The target is a DNA-binding protein from Gammaproteobacteria.

Target sequence: MSIDDEIRAHLERLGVVPLLGGLIPESVTAELLGYAPSYLRRLAAAGQPPLPYVRRGNRRFYKVDDIRRFATETVG

Starting nanobody, numbered sequentially along the chain: QVQLQESGGGLVQAGGSLRLSCAASGSIPFIKAMGWYRQAPGKEREFVAGIRLFRRIDYADSVKGRFTISRDNDTVYLQMNSLKPEDTAVYYCAAGLRYYSYSISDMAYWGQGTQVTVSS

This is the structural model for those sequences.
């Protein structure tokens, strides 16, 4: 099973359909990555988001492609 | 730097249950996999259960149906039900930086271990 399939399966379990451009709300992104609901918000507010986001109004969204790259990136 | 702290081990009668916890701190955003391993005296350390990003979960055949791994924020749990004497071991929590592997050699960080003893 590819990682894209695993992401899609997890989104289906959460009942979430990505927005146009593969955008995922911040709270859902935190759940996919196993973080507390507020974790990404706190990091973004501190100017240290762990991955890129797109702002739409007062909400942050994360691209599925960026989530996949973050998840599979080898550190070091 | 990731630090792992296990808890929840102890003595329990066969058929009983225990819940192990592993709290991770430090560079949590870089952890791609967490797992539980165990080592009985005189035996090699073996994989028990693992959880990767996107809730990809895997179990050793010997514990399927009895053990459940879960994650809540930076804490990973192992619920162990229907315990048997052969489950007696030191249980280790480990964290990996590679999504595709639970291999012991790919686990970058290890806890100190917690003893689980199942009496008959």
């Amino acid at each position: 099973m590819s990682i894209d399939d695993e992401i899609r399966a997890h989104l289906e379990r959460l009942g979430v359909v990505p927005l146009l451009g593969g955008l995922i709300p911040e709270s859902v992104t935190a759940e996919l990555l196993g973080y507390a609901p507020s974790y990404l918000r706190r990091l973004a507010a501190a100017g240290q988001p762990p991955l890129p986001y797109v702002r739409r109004g007062n909400r942050r969204f994360y691209k599925v492609d960026d989530i996949r790259r973050f998840a599979t990136e080898t550190v070091g | 730097q990731v630090q792992l702290q296990e808890s929840g081990g102890g003595l329990v009668q066969a058929g009983g249950s225990l819940r192990l916890s592993c709290a991770a701190s430090g560079s949590i955003p870089f952890i791609k996999a967490m797992g539980w391993y165990r080592q009985a005296p005189g035996k090699e350390r073996e994989f028990v259960a693992g959880i990767r990003l996107f809730r990809r979960i895997d179990y050793a055949d010997s514990v399927k149906g009895r053990f459940t791994i879960s994650r809540d924020n930076d804490t990973v749990y192992l619920q162990m039900n229907s315990l048997k004497p052969e489950d007696t071991a030191v249980y280790y929590c480990a964290a990996g930086l590679r999504y595709y592997s639970y291999s012991i050699s790919d686990m970058a960080y290890w806890g100190q271990g917690t003893q689980v003893t199942v009496s008959s």

All structures here are computed, and each effect on binding reflects a calculated score for the interface rather than a measurement.

The first candidate, I31M/F54L/R55H, is predicted to boost binding relative to the starting nanobody. In CDR1, Met31 hydrogen-bonds through its backbone to the target's Tyr35, whereas Ile31 had no stable partner. In CDR2, Leu54 gives up phenylalanine's contacts with target Ile67 and Ala71 but stays against Ile3, Ile7, His10, Leu32 and Leu33, adding backbone hydrogen bonds to His10 and Leu33. Arg55 only grazed the target; the more compact His55 rests against its His10 and Gly34 and hydrogen-bonds to Arg13 and the Glu31 backbone. Smaller side chains may let CDR2 sit closer, though no single edit can be credited. This design becomes the current lead.

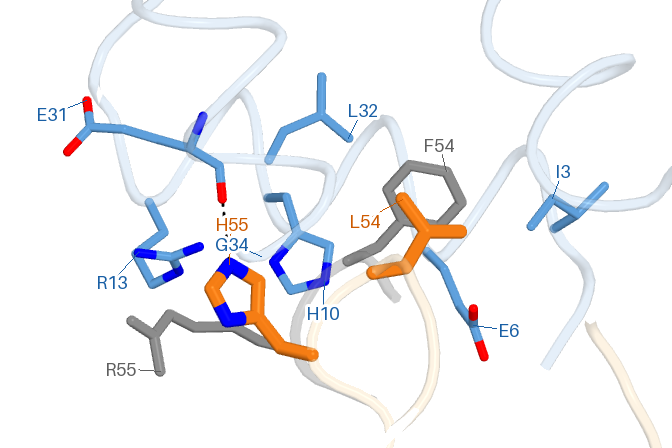
F54L and R55H near target His10, Arg13, Glu31 and Leu32, with old side chains gray, new ones orange and target residues blue. Each close-up shows one of several predicted models, with close polar atoms joined by dashes; the text counts only contacts that most of the models share.

K32N/R56H/Y99S is predicted to diminish binding sharply, and no reliable complex emerges. In the current lead, Lys32 hydrogen-bonds to the target backbone at Phe70 and Glu73, Arg56 forms a salt bridge with target Glu6, and Tyr99 lies against target Ile3 and Ala71. All the replacements are shorter, and the positive charges are largely lost, so these interactions probably fall out of reach.

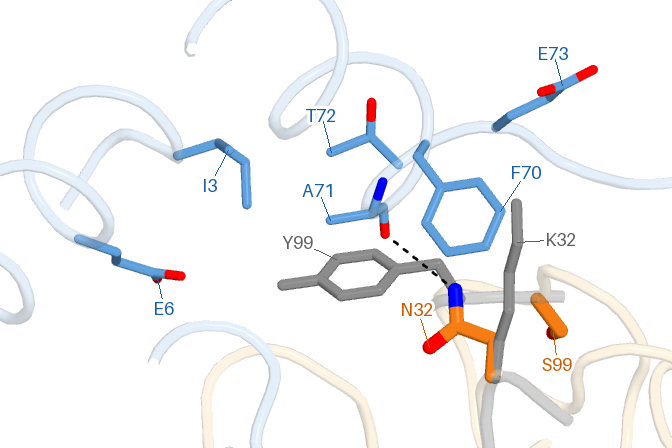
K32N and Y99S with target Ile3, Phe70, Ala71 and Glu73.

By the score, F30W/L53R/L54T is far inferior to the current lead. Its placement is uncertain, but the replaced residues offer clues. Phe30 touches target Pro50 and Phe70, Leu53 sits among target Leu33, Tyr35, Phe70 and Ala71, and Leu54 covers the neighboring hydrophobic patch. Charged arginine and polar threonine seem poorly suited to such oily surroundings.

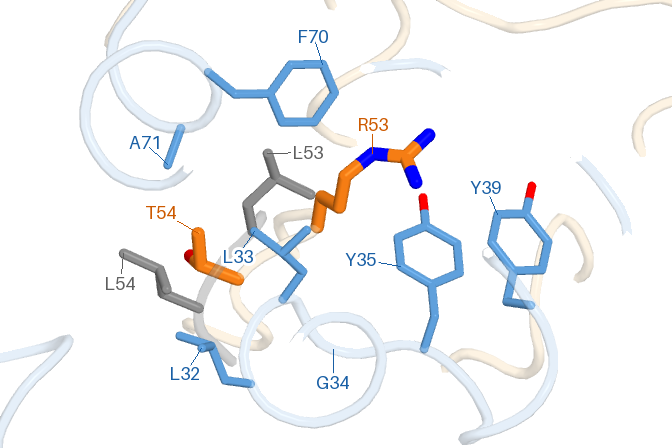
L54T and L53R, laid onto the current lead's pose, near target Leu32, Leu33, Tyr35 and Phe70.

K32R/L53F also proves much inferior by the score, with no dependable docking. Both edits preserve chemical character while adding bulk. Arginine may not reproduce lysine's bonds to the target backbone at Phe70 and Glu73, or phenylalanine may crowd the adjacent space that Leu53 fills.

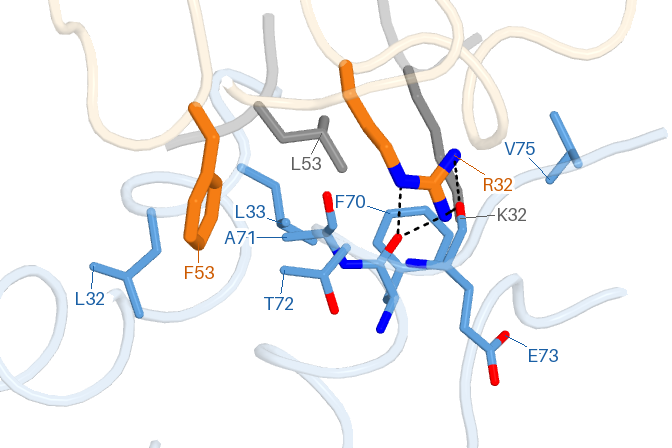
L53F and K32R beside target Leu33, Phe70, Ala71 and Glu73.

With L53F/L54F/R98Y, binding is predicted to diminish greatly. The edits swap both CDR2 leucines for rings and replace Arg98, which touches target Thr74, and the binding mode becomes unclear. The starting nanobody accommodated Phe54, so suspicion falls more on Phe53, Tyr98 or the pairing of adjacent rings.

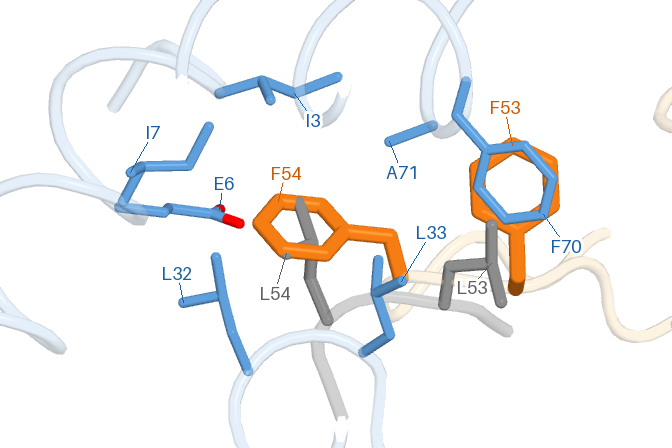
L54F and L53F near target Ile7, Leu32, Leu33 and Phe70.

The candidate L53T/L97F is far inferior by the score and lacks a trustworthy fit. Leu97 in CDR3 only brushes target Glu73 and Val75, whereas Leu53 is central. Threonine would cover less of the hydrophobic surface around target Leu33 and Phe70, although the new ring at binder position 97 could also interfere.

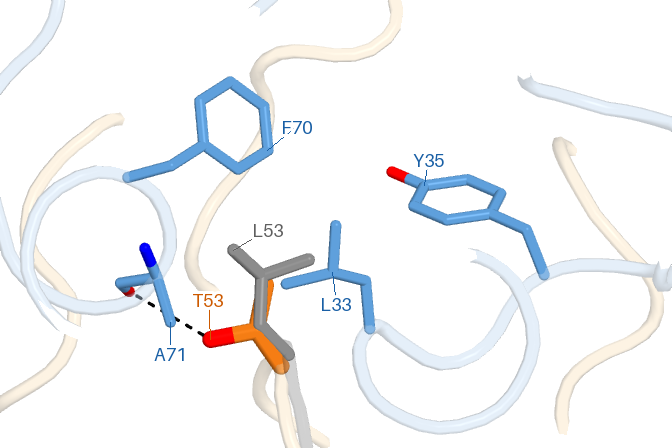
L53T with target Leu33, Tyr35, Phe70 and Ala71.

F30Y/K32L is expected to diminish binding severely, leaving the complex unresolved. Leucine's side chain cannot donate the hydrogen bonds that Lys32 makes to the target backbone. Tyrosine also adds a hydroxyl to a ring lying against the target's nonpolar Pro50 and Phe70.

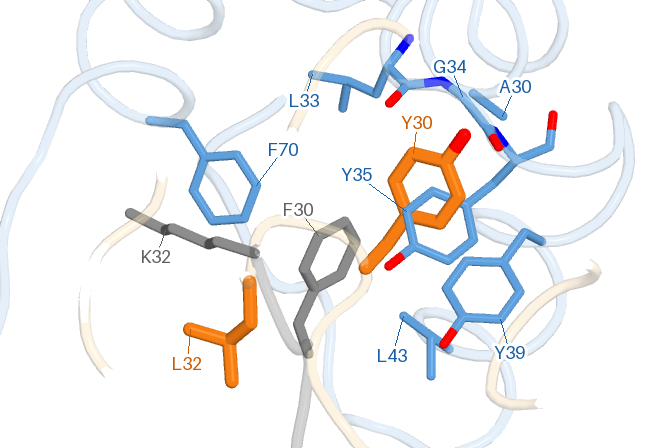
F30Y and K32L, laid onto the current lead's pose, near target Leu33, Tyr35, Tyr39 and Phe70.

For H55G/Y99G/S105G, the score is again far inferior, and no convincing arrangement is found. Ser105 has no lasting target contact, but the other edits remove His55's hydrogen bonds and Tyr99's cover over target Ile3 and Ala71. The glycines may also make the loops floppier and costlier to order.

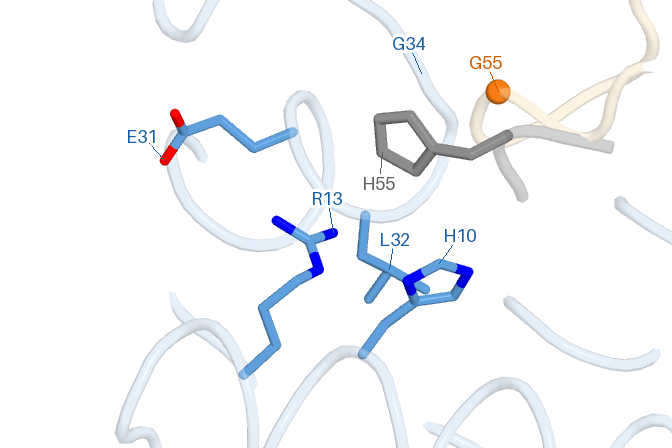
H55G, laid onto the current lead's pose, beside target His10, Arg13, Glu31 and Gly34.

F30L/L53K/H55R is predicted to diminish binding by a wide margin, with the nanobody's position left in doubt. Lysine brings a charge into Leu53's hydrophobic site, a plausible cause. The candidate also shrinks the side chain facing target Pro50 and restores Arg55, which scarcely engaged the target at the start.

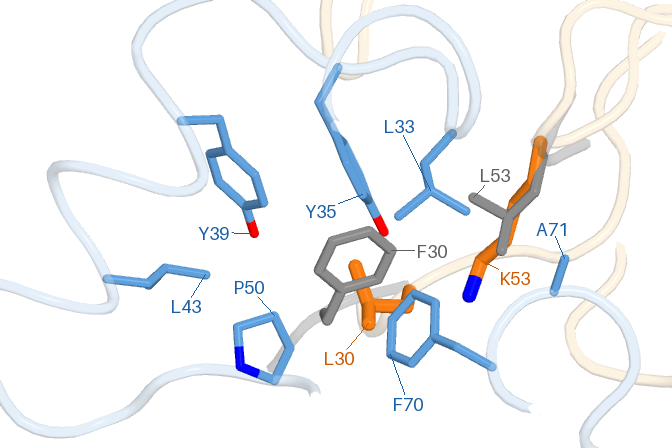
F30L and L53K near target Leu33, Tyr35, Pro50 and Phe70.

F30S/Y99F comes out greatly inferior by the score and cannot be placed reliably. Serine offers little nonpolar surface to target Pro50 and Phe70, while Phe99 keeps the ring that met target Ile3 and Ala71. The edit at position 30 is the more drastic, but the lost tyrosine hydroxyl may matter too.

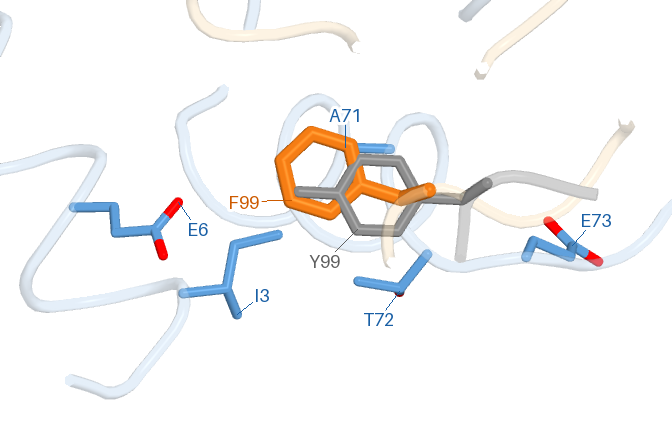
Y99F with target Ile3, Glu6 and Ala71.

A steep drop in binding is predicted for F30I/L54P/L97D, which yields no credible complex. Proline restricts the CDR2 backbone and lacks an amide hydrogen, so it could disrupt Leu54's bonds to target His10 and Leu33. Asp97 may also be repelled by target Glu73, and the effect of Ile30 cannot be separated.

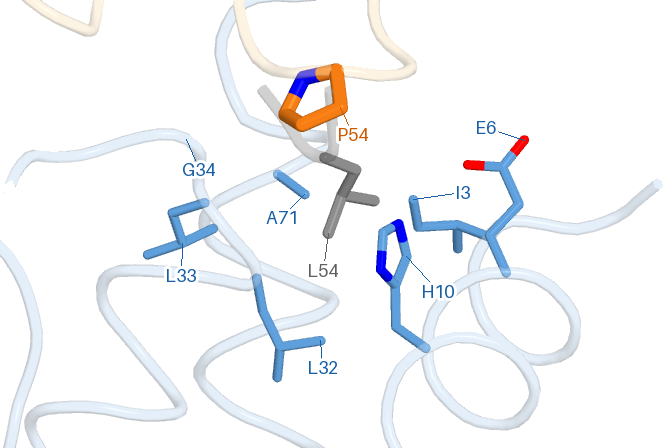
L54P among target Ile3, His10, Leu32 and Leu33.

I28M/F30V/L97N is superior by the score and becomes the current lead. Val30 keeps phenylalanine's contacts with target Pro50 and Phe70 and adds Tyr35, so a ring is not required here. Met28 brushes target Tyr39, where Ile28 had no stable contact, and Asn97 only skims target Val75. Elsewhere, the binder's Arg98 gains hydrogen bonds to the Val75 backbone and Tyr99 meets target Thr74, while Leu54 loses target His10 and Arg56 loses its salt bridge. The gain may come from a slight reseating that favors CDR1 and CDR3.

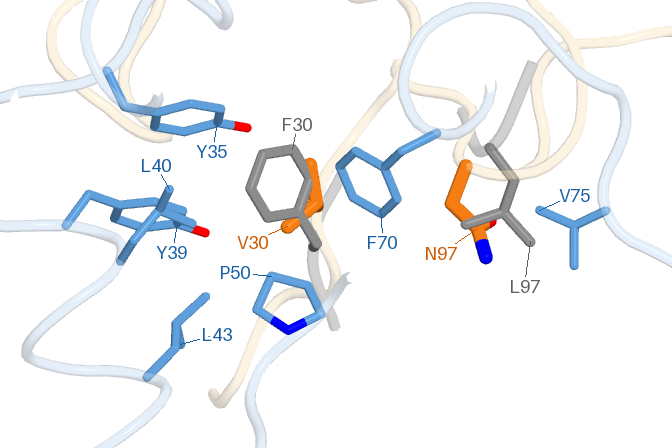
F30V and L97N near target Tyr35, Pro50, Phe70 and Val75.

L54I/R98E/Y100R is predicted to diminish binding markedly, and a well-defined complex is lost. Isoleucine branches nearer the backbone than Leu54 and may fit differently against target Ile7, Leu32, Leu33 and Ala71. Glu98 reverses the charge of the residue bonded to target Val75, and Arg100 puts a charge where tyrosine covered target Ile3, Ala71 and Thr72.

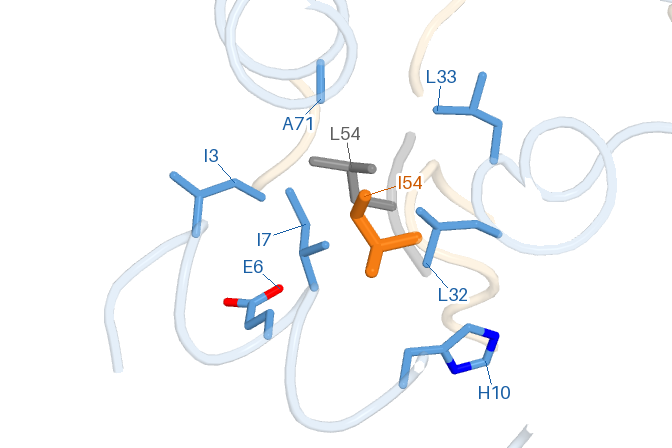
L54I beside target Ile7, Leu32, Leu33 and Ala71.

S27T/P29I is predicted to boost binding and is carried forward as the current lead. Neither original residue held a stable contact, and the replacements make only glancing ones, Thr27 with target Gln48 and Ile29 with target Tyr35 and Tyr39. Between them, however, Met28 now settles against target Tyr39 and Leu43, and in CDR2 His55 gains a hydrogen bond to the target's Leu32 backbone. Removing proline may free CDR1 to seat its methionine.

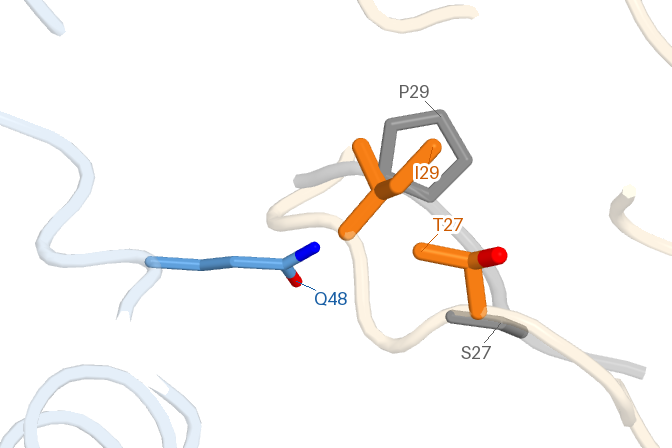
P29I and S27T with target Gln48.

V30F/M31I/H55G is far inferior by the score, and the nanobody shifts on the target. Phe30 meets target Val75 instead of valine's Tyr35, Pro50 and Phe70. Ile31 loses the backbone bond to Tyr35, and Gly55 keeps none of histidine's contacts. Ile29 takes over Pro50 and Phe70, and Asn97 bonds to the Val75 backbone, but these gains apparently cannot offset the damage, which includes Met28 leaving target Leu43, Lys32 leaving Glu73 and Leu54 leaving Leu32.

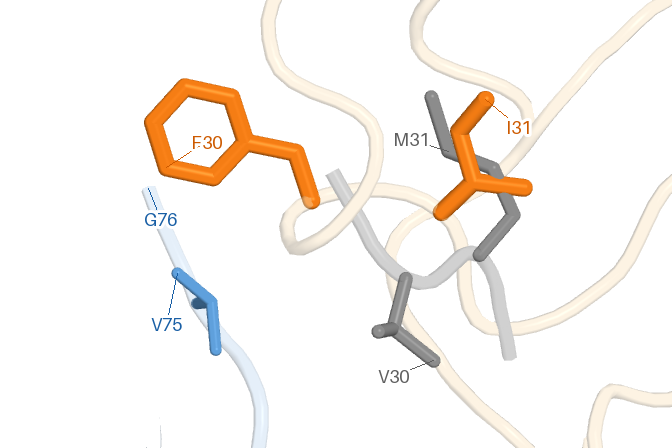
V30F and M31I near target Val75 and Gly76, with the old binder laid onto the new pose.

R56V/Y99S/Y100W is predicted to diminish binding substantially. Arg56 has regained its salt bridge to target Glu6 in the current lead, and neutral Val56 cannot supply it. Ser99 retains only a faint contact with target Thr74, while Trp100 meets the same Ile3, Ala71 and Thr72 as tyrosine, finding no new partner. The binder's Met28 and Asp74 also slip from target Tyr39, a distant effect that the local contacts do not explain.

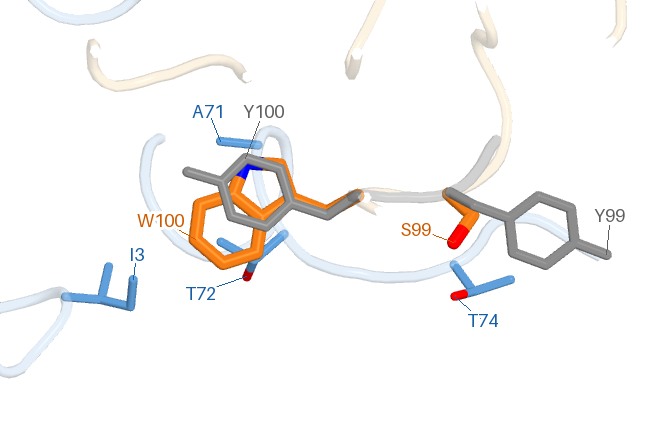
Y100W and Y99S with target Ile3, Ala71, Thr72 and Thr74.

The best design overall therefore combines I31M/F54L/R55H, I28M/F30V/L97N and S27T/P29I. It is far superior to the start by the score, and its interface is modelled with confidence.

Final sequence: QVQLQESGGGLVQAGGSLRLSCAASGTMIVMKAMGWYRQAPGKEREFVAGIRLLHRIDYADSVKGRFTISRDNDTVYLQMNSLKPEDTAVYYCAAGNRYYSYSISDMAYWGQGTQVTVSS

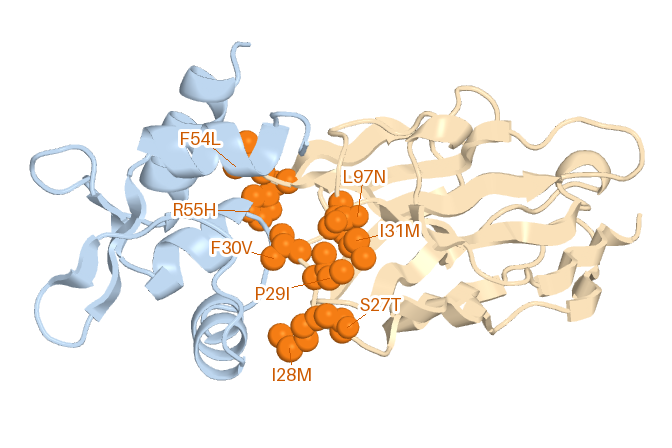
The whole final complex, with the target pale blue, the binder pale orange and side chains that differ from the start as orange spheres.

For this target, the predictions favor a nonpolar center, with binder Leu53 and Leu54 covering target Ile7, Leu32, Leu33, Phe70 and Ala71. CDR1 extends that cover with compact Val30 against target Tyr35, Pro50 and Phe70, and flexible Met28 against Tyr39, Arg42 and Leu43. In CDR3, aromatic Tyr99 and Tyr100 cover target Thr74, Ile3, Ala71 and Thr72.

Around this center, they favor polar partners, especially for the target's backbone: Lys32 for Phe70 and Glu73, His55 for Glu31 and Leu32, Arg98 for Val75, and framework Arg71 and Asn73 for Gly34 and Ala36. The binder's Arg56 pairs with target Glu6, while its Met31 backbone and Asp74 bond to target Tyr35 and Tyr39.

The predictions argue against charged, polar or bulkier residues at binder position 53, proline or β-branched residues at 54, replacing Lys32 or Arg56, and stripping the side chains from 55 or 99. Because every candidate combines several edits, these preferences are inferences from recurring patterns.